# Minibinder design against a DUF1064 domain-containing protein

The target is a DUF1064 domain-containing protein.

Target sequence: MKKELKILNVSDEALHTYKNDVKRNYDIDEDQARRKLTRNVMLVKEFKPRGIKRGLFSKTYSYGNLKITIRHGTVIRIENVKGDPEPWDFPKKRYIELNKLLGIKDCKFSSKSYYRHFKSKNKI

Starting binder sequence: SEDDLEFYDNVDDYYLYQDFSSRMLALVQRAKASGASEEELERQPEEFMKQFNREVNGEEASQ

Predicted complex (target, then binder):
């Protein structure tokens, strides 16, 4: 049960990409970025392991459109593939649990943009 | 839209929006079927959004 909650390291290059390509991450500090990336990788490993692409020196995890490349516990490359969203159905309960376990903070979610989008699509 | 997805980790927004959207649609459809007033059709979604925000933020239901 005591699986190691080892928080990934992140290279400066990958951190810059994560901050620039995911707008809510513009002002994220490195510690919180590491925790969010660890959450994302854990979800892929637990629920979508068949989608992990193995290279000679690294593994690439597909968290939907977010491709996370890891070598020796360090995220060395991140790519946010633009385009149509890929379906993603990781369990919501596990996502919330990992946020707590990893100490992901200062990320206050608001559904206001979701409701605006919902009304537009459903013409209400 | 693609702009909304660029504001968040794409997968988190996709998953959360699908859950939000299906639950909100069910709420609105039930309220309309029950003859809810226009005021209730404004209030019920707002209360759902507050609860959904609490769930996502990992807060206990301290409503």
């Amino acid at each position: 049960m005591k699986k190691e909650l080892k928080i990934l390291n992140v290279s400066d290059e990958a951190l810059h990409t994560y901050k620039n390509d995911v707008k809510r991450n513009y002002d994220i500090d490195e510690d919180q970025a590491r925790r969010k990336l660890t959450r994302n990788v854990m979800l892929v490993k637990e629920f979508k392991p068949r989608g992990i692409k193995r290279g000679l020196f690294s593994k690439t995890y597909s968290y939907g459109n977010l491709k996370i490349t890891i070598r020796h516990g360090t995220v060395i490359r991140i790519e946010n593939v633009k385009g149509d969203p890929e379906p993603w159905d990781f369990p919501k309960k596990r996502y919330i649990e990992l946020n707590k376990l990893l100490g992901i903070k200062d990320c206050k979610f608001s559904s206001k943009s979701y409701y605006r989008h919902f009304k537009s699509k459903n013409k209400i | 839209s693609e702009d909304d997805l660029e504001f968040y980790d794409n997968v988190d927004d996709y998953y959360l929006y699908q859950d939000f959207s299906s639950r909100m649609l069910a709420l609105v459809q039930r309220a309309k079927a029950s003859g809810a007033s226009e005021e209730e059709l404004e209030r019920q979604p707002e209360e759902f959004m507050k609860q959904f925000n609490r769930e996502v933020n990992g807060e206990e239901a301290s409503q």

Nothing here is measured: the structures are computed, and each change in binding reflects how a prediction model rates that variant's interface.

## 1. Y17->A and E55->D

Binder Y17, in helix 2, rests against target Y114, H117 and F118, while binder E55, in helix 3, forms a salt bridge with target K92. With both shortened, the design is less likely to bind, by the model, and the starting sequence remains the working design. No reliable pose emerges. Removing a ring from an aromatic patch is a plausible cause, though the two mutations are not separated.

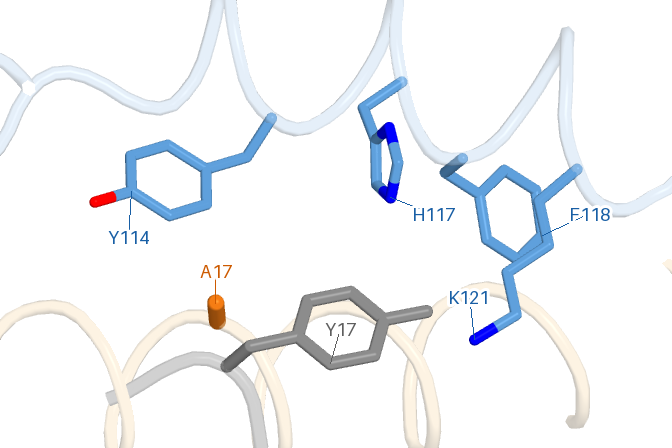
Y17->A, with the old side chain in gray, the new one in orange, and target Y114, H117, F118 and K121 in blue. Throughout, dashed lines are the polar contacts of just the one model drawn; the discussion ignores those that don't recur across predictions.

## 2. F7->D and V11->L

Binder F7, in helix 1, only grazes target R24, and binder V11, in helix 2, sits against target Y63. The modelled interface holds about level, and neither mutation is kept. The binder shifts, bringing its D7 to target K23 and its L11 to target G64, E86 and W88, while its E55 loses the salt bridge to target K92. Gains and losses appear to cancel.

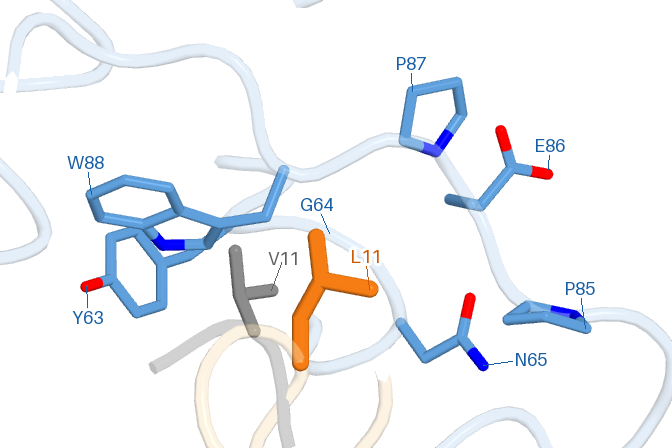
V11->L near target Y63, G64, E86 and W88.

## 3. F20->D and L25->W

In binder helix 2, F20 nestles among target S111, Y114 and Y115, and L25 leans on target F118. The design is predicted to bind more weakly and is set aside. It cannot be placed with confidence. A carboxylate probably suits this largely aromatic site poorly, and the bulky tryptophan may add crowding.

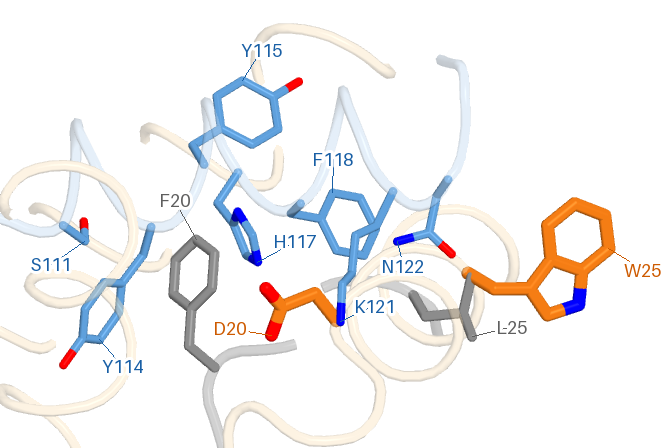
F20->D and L25->W beside target S111, Y114, Y115 and F118.

## 4. D9->E and F20->L

Binder D9, in the loop after helix 1, brushes target V22 and N25, while binder F20 contacts target S111, Y114 and Y115. The pair underperforms the working design in silico and is dropped, with no dependable pose to inspect. Leucine is still hydrophobic, so position 20 may need the size and flat face of a ring, although D9->E could also contribute.

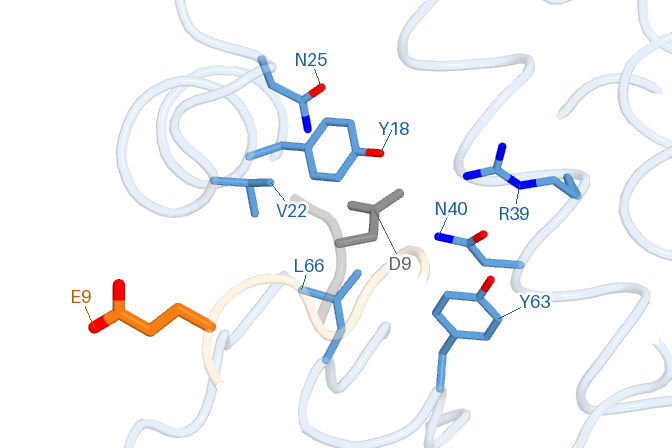
D9->E with target V22, N25, R39 and Y63.

## 5. L5->K

Binder L5, in helix 1, lies against target P85. With lysine here the modelled interface improves, and this becomes the working design. K5 still touches target P85 and adds packing and a salt bridge with target D84. Lysine likely fits because its hydrocarbon stem covers the proline while its charged tip reaches the acid. Elsewhere, binder D9 pairs with target K82 and binder N10 hydrogen-bonds to the backbone of target K23, though binder E55 lets go of target K92.

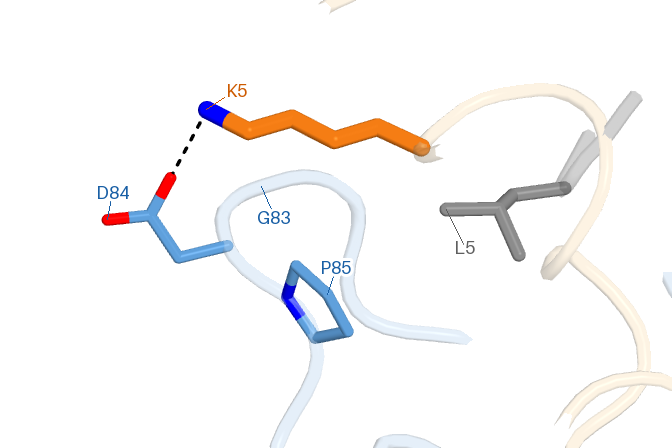
L5->K next to target G83, D84 and P85.

## 6. D9->E, N10->Y and M24->R

Binder D9 now contacts target K23, N80 and K82, and binder N10 contacts target V22 and the K23 backbone. In helix 2, M24 lies across target Y115 and F118. The triple mutant is far less likely to bind, by the model, and is discarded. Its placement is uncertain. Arginine may bring charge into a hydrophobic contact, or the larger loop residues may disrupt the polar bonds there.

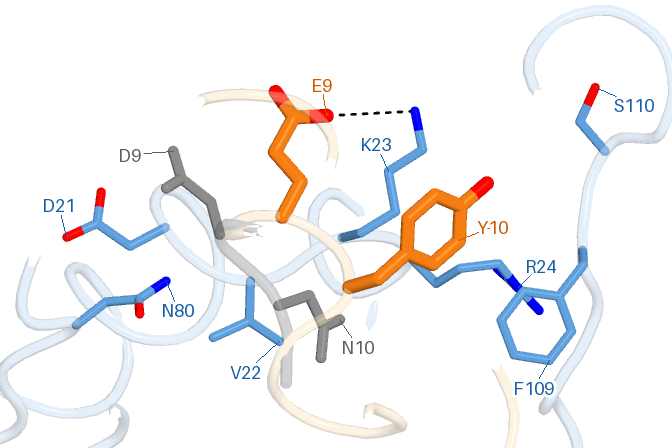
D9->E and N10->Y with target V22, K23, R24 and N80.

## 7. Y15->M

Binder Y15, in helix 2, touches target W88, K92 and Y95. The methionine variant is predicted to bind more tightly and is carried forward. M15 keeps the contacts with target W88 and K92. Binder E55 regains its salt bridge to target K92, and binder D9 gains a backbone hydrogen bond with target K23, while binder K5 parts from target D84. A slimmer, flexible side chain may let the helix settle more comfortably.

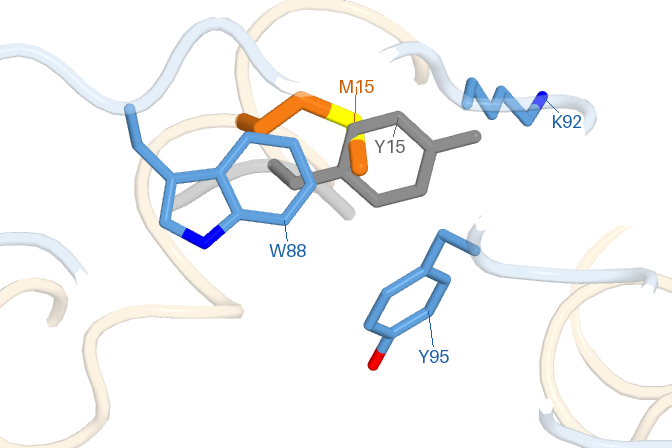
Y15->M among target W88, K92 and Y95.

## 8. Y8->W, S21->N and L25->F

Binder Y8, in helix 1, rests on target P85. In helix 2, S21 skims target F118 and L25 presses against it. The modelled interface deteriorates, so the working design stands. The new residues keep those partners, with N21 also grazing target N122. Binder V11 loses target Y63 and W88, although neighboring helix 2 residues gain contacts. The added bulk may nudge the binder out of position, but no single mutation can be blamed.

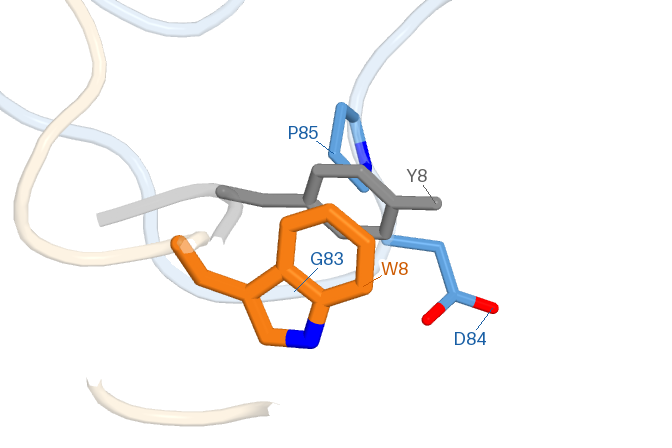
Y8->W beside target G83, D84 and P85.

## 9. F52->R and N57->S

In binder helix 3, F52 packs against target F109 and Y114, while N57 makes only glancing contact with target I104 and D106. The design is predicted to bind much more weakly and is not kept. No trustworthy pose results. Since N57 contributes little contact, the likelier cause is trading a well-packed phenyl ring for a charged group.

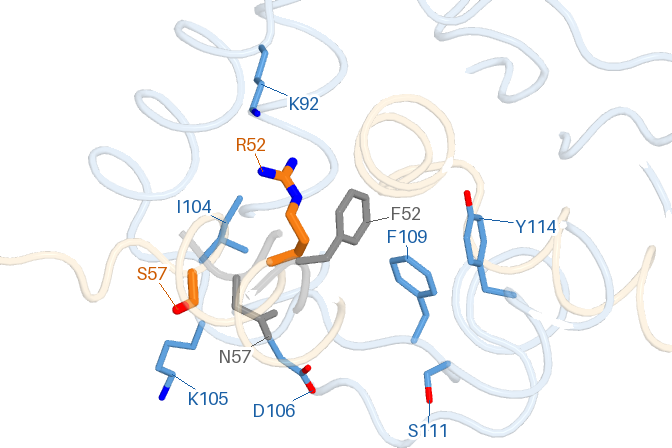
F52->R and N57->S with target I104, D106, F109 and Y114.

## 10. D12->I

Binder D12, in helix 2, forms a salt bridge with target R39 and hydrogen bonds with target Y63 and Y95. This single mutation underperforms by a wide margin in silico, and D12 stays. The model finds no convincing arrangement for the complex. Isoleucine can neither balance the arginine's charge nor accept hydrogen bonds from the tyrosines, which suggests that this polar cluster anchors the binder.

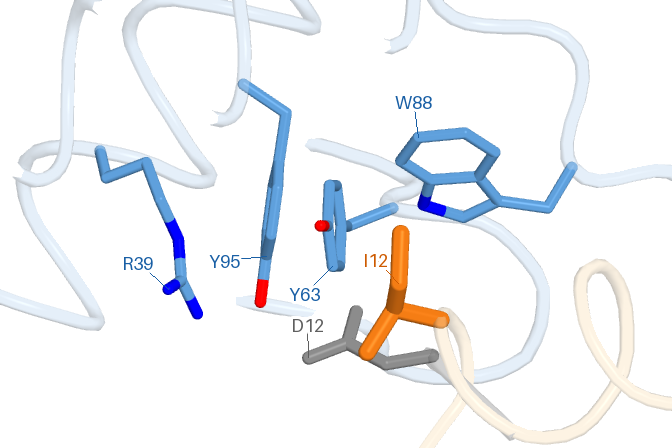
D12->I facing target R39, Y63, W88 and Y95.

## 11. N53->S and N57->R

In binder helix 3, N53 touches target F109 and hydrogen-bonds to both backbone and side chain of target S111. N57 scarcely reaches target I104 and D106. The design is more likely to bind, by the model, and becomes the working design. S53 preserves both bonds to target S111, while R57 lies along target C107 and hydrogen-bonds to the F109 backbone. Binder D13 also gains a salt bridge with target K23. Arginine's reach may help, though the mutations are only tested together.

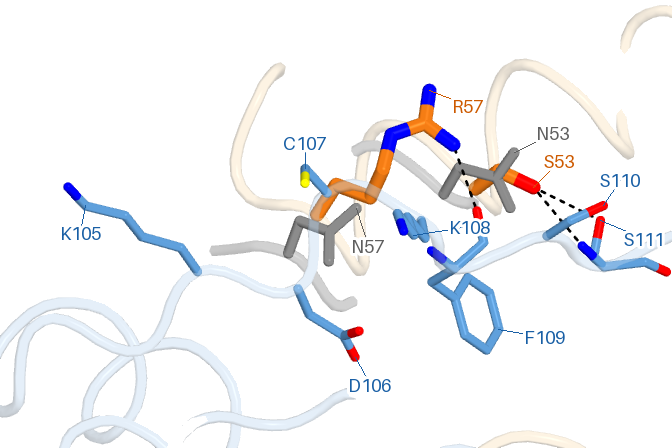
N53->S and N57->R along target D106, C107, F109 and S111.

## 12. Y17->F and E55->W

Binder Y17 contacts target Y114, H117 and F118, and now hydrogen-bonds to the F118 backbone. Binder E55 pairs with target K92. The modelled interface deteriorates sharply, and both mutations are dropped. There is no reliable pose to explain this. Phenylalanine lacks the bonding hydroxyl, and tryptophan puts a large ring in place of an acid. Designs 2 and 5 tolerate losing the salt bridge, so the hydroxyl or the bulk probably matters more.

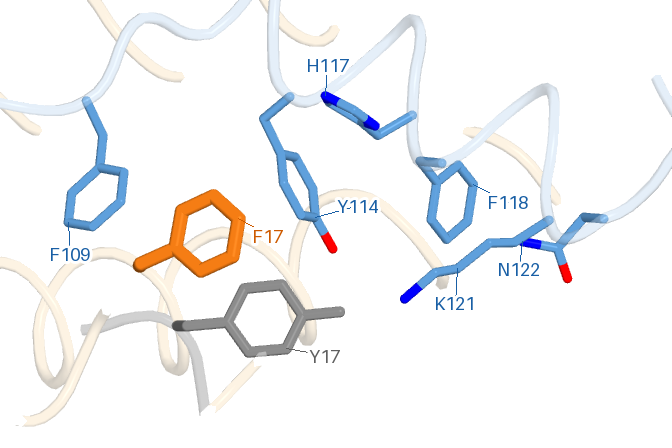
Y17->F against target Y114, H117 and F118.

## 13. M24->F

Binder M24 spans target Y115 and F118 from helix 2. The phenylalanine variant is predicted to bind more weakly, so methionine is retained. F24 touches the same two rings, while distant contacts with target K23 rearrange. The local contacts do not explain the result, though flexible methionine may fit here better than a rigid ring.

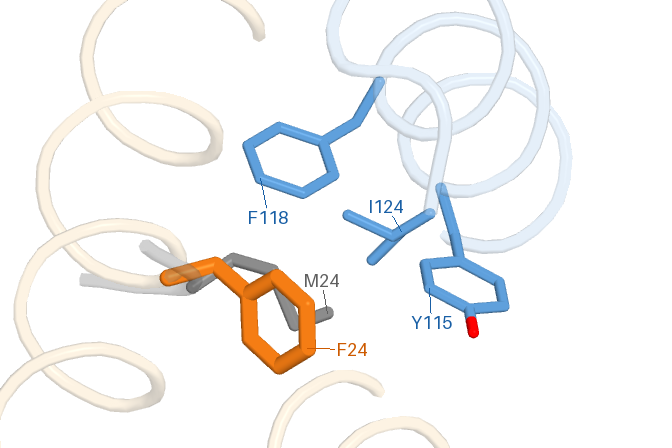
M24->F near target Y115, F118 and I124.

## 14. D9->G and E60->I

Binder D9 hydrogen-bonds with target K23 and N80 and forms a salt bridge with target K82. E60, in the binder's tail, has no consistent partner. The design outperforms in silico, and both mutations join the working design. G9 merely brushes target P85, and I60 remains unengaged. Several contacts with target V22 and K23 disappear, while binder D3 reaches target H117 and K121 and binder V11 meets target F90. Glycine's flexibility plausibly lets helix 1 reposition, although its effect is not isolated.

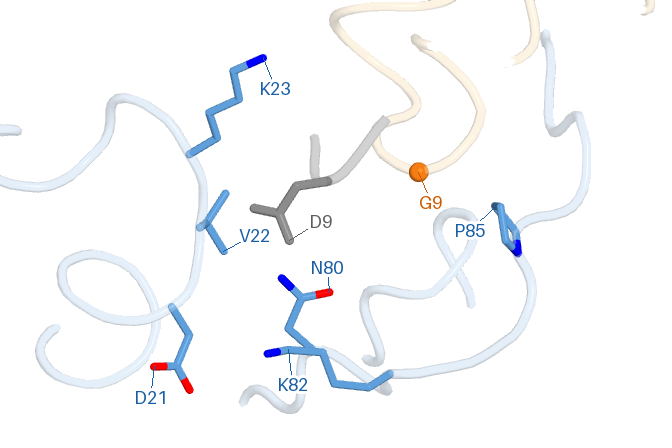
D9->G with target K23, N80, K82 and P85.

## 15. K32->R and S53->D

Binder K32, in helix 2, makes no lasting target contact, and binder S53 hydrogen-bonds to target S111. The design is less likely to bind, by the model, and is set aside. R32 just reaches target I124. D53 keeps the bonds to target S111 and adds packing against target F109 and S110, but binder D3 and V11 lose their newly gained contacts. Those distant losses may outweigh the gains, since nothing at the mutated sites explains the decline.

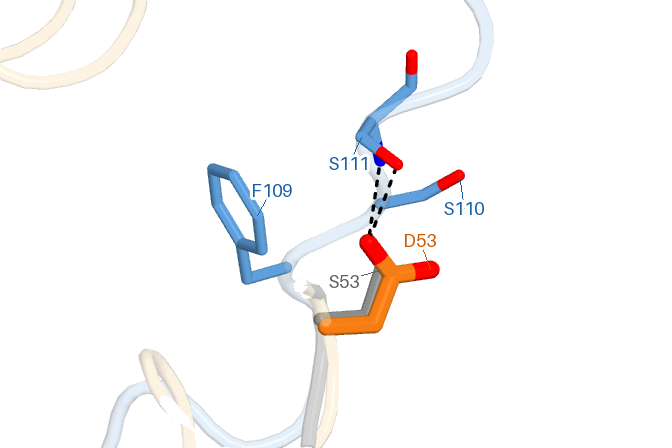
S53->D beside target F109, S110 and S111.

## 16. F7->Y, Y8->F and S53->D

In binder helix 1, F7 now lies against target Y114 and H117, and Y8 against target P85. Binder S53 bonds to target S111. The modelled interface improves, and all three mutations are carried forward. Y7 touches target H117, F8 moves onto target Y114 and H117, and D53 makes the same contacts as in design 15. Binder S1 gains a hydrogen bond to target K121, and binder K5 meets target W88. Because S53->D appears in both a loss and a gain, the repacking of helix 1 is the likelier explanation.

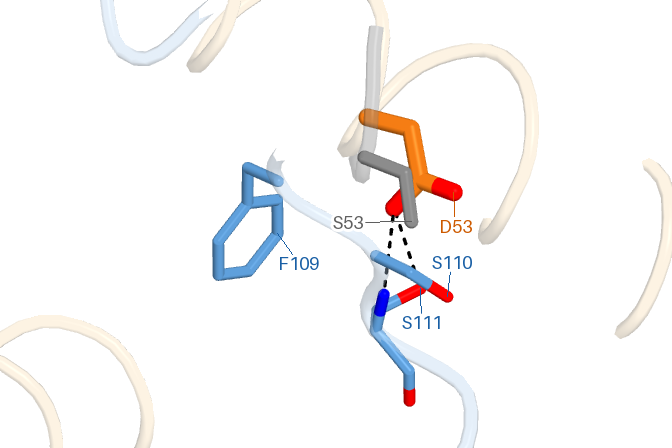
S53->D and the target loop residues F109, S110 and S111.

## 17. P45->Q

Binder P45, in helix 3, sits against target Y115. Predicted binding is essentially unchanged, and the working design keeps proline. Q45 maintains the packing and adds a hydrogen bond to target Y115, while binder Y14 and S62 lose contact with target D89 and K100, respectively. The new bond may only offset those losses, or simply replace one made with water.

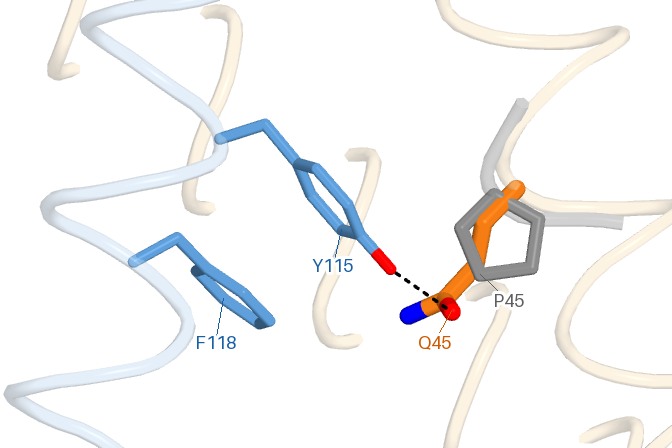
P45->Q near target Y115 and F118.

## The final design and what the target wants

Design 16 is the best overall and is predicted to bind far more tightly than the start, with a confidently modelled interface. Its net mutations are L5->K, F7->Y, Y8->F, D9->G, Y15->M, N53->D, N57->R and E60->I.

Final binder sequence: SEDDKEYFGNVDDYMLYQDFSSRMLALVQRAKASGASEEELERQPEEFMKQFDREVRGEIASQ

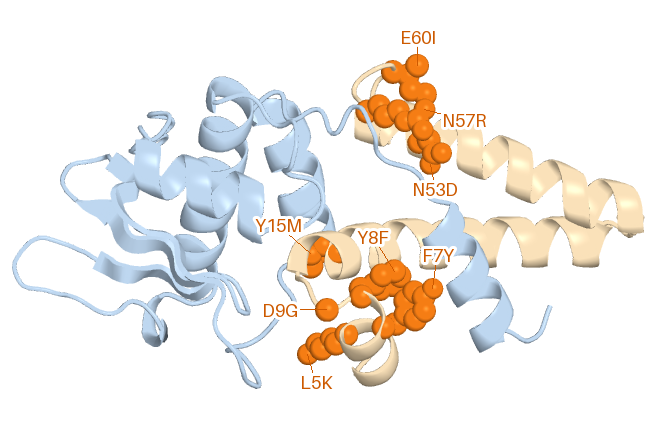
The final complex, with the target in pale blue, the binder in pale orange, and side chains that differ from the start as orange spheres.

The predictions favor a polar anchor beside a broad hydrophobic face. The clearest requirement is aspartate at binder position 12, facing target R39, Y63 and Y95. Binder Y17, F20, M24 and F52 cover the target's aromatic surface of F109, Y114, Y115, H117 and F118. Methionine is favored over phenylalanine at 24. Tyrosine at 17 and phenylalanine at 20 and 52 also look worth keeping, though that evidence comes from combined mutations.

Around this core, the model favors methionine at binder position 15 and lysine at 5. With less certainty, it favors glycine at 9, aromatic residues at 7 and 8 near target H117, and arginine at 57 reaching the backbone of target F109. Binder position 53 suits a small polar side chain, as asparagine, serine and aspartate all bond to target S111.

The predictions argue against a hydrophobic residue at binder position 12, and designs with charge at 20, 24 or 52, or large rings at 25 or 55, all fare worse. An added local contact does not by itself improve predicted binding, so each mutation is best judged across the whole interface.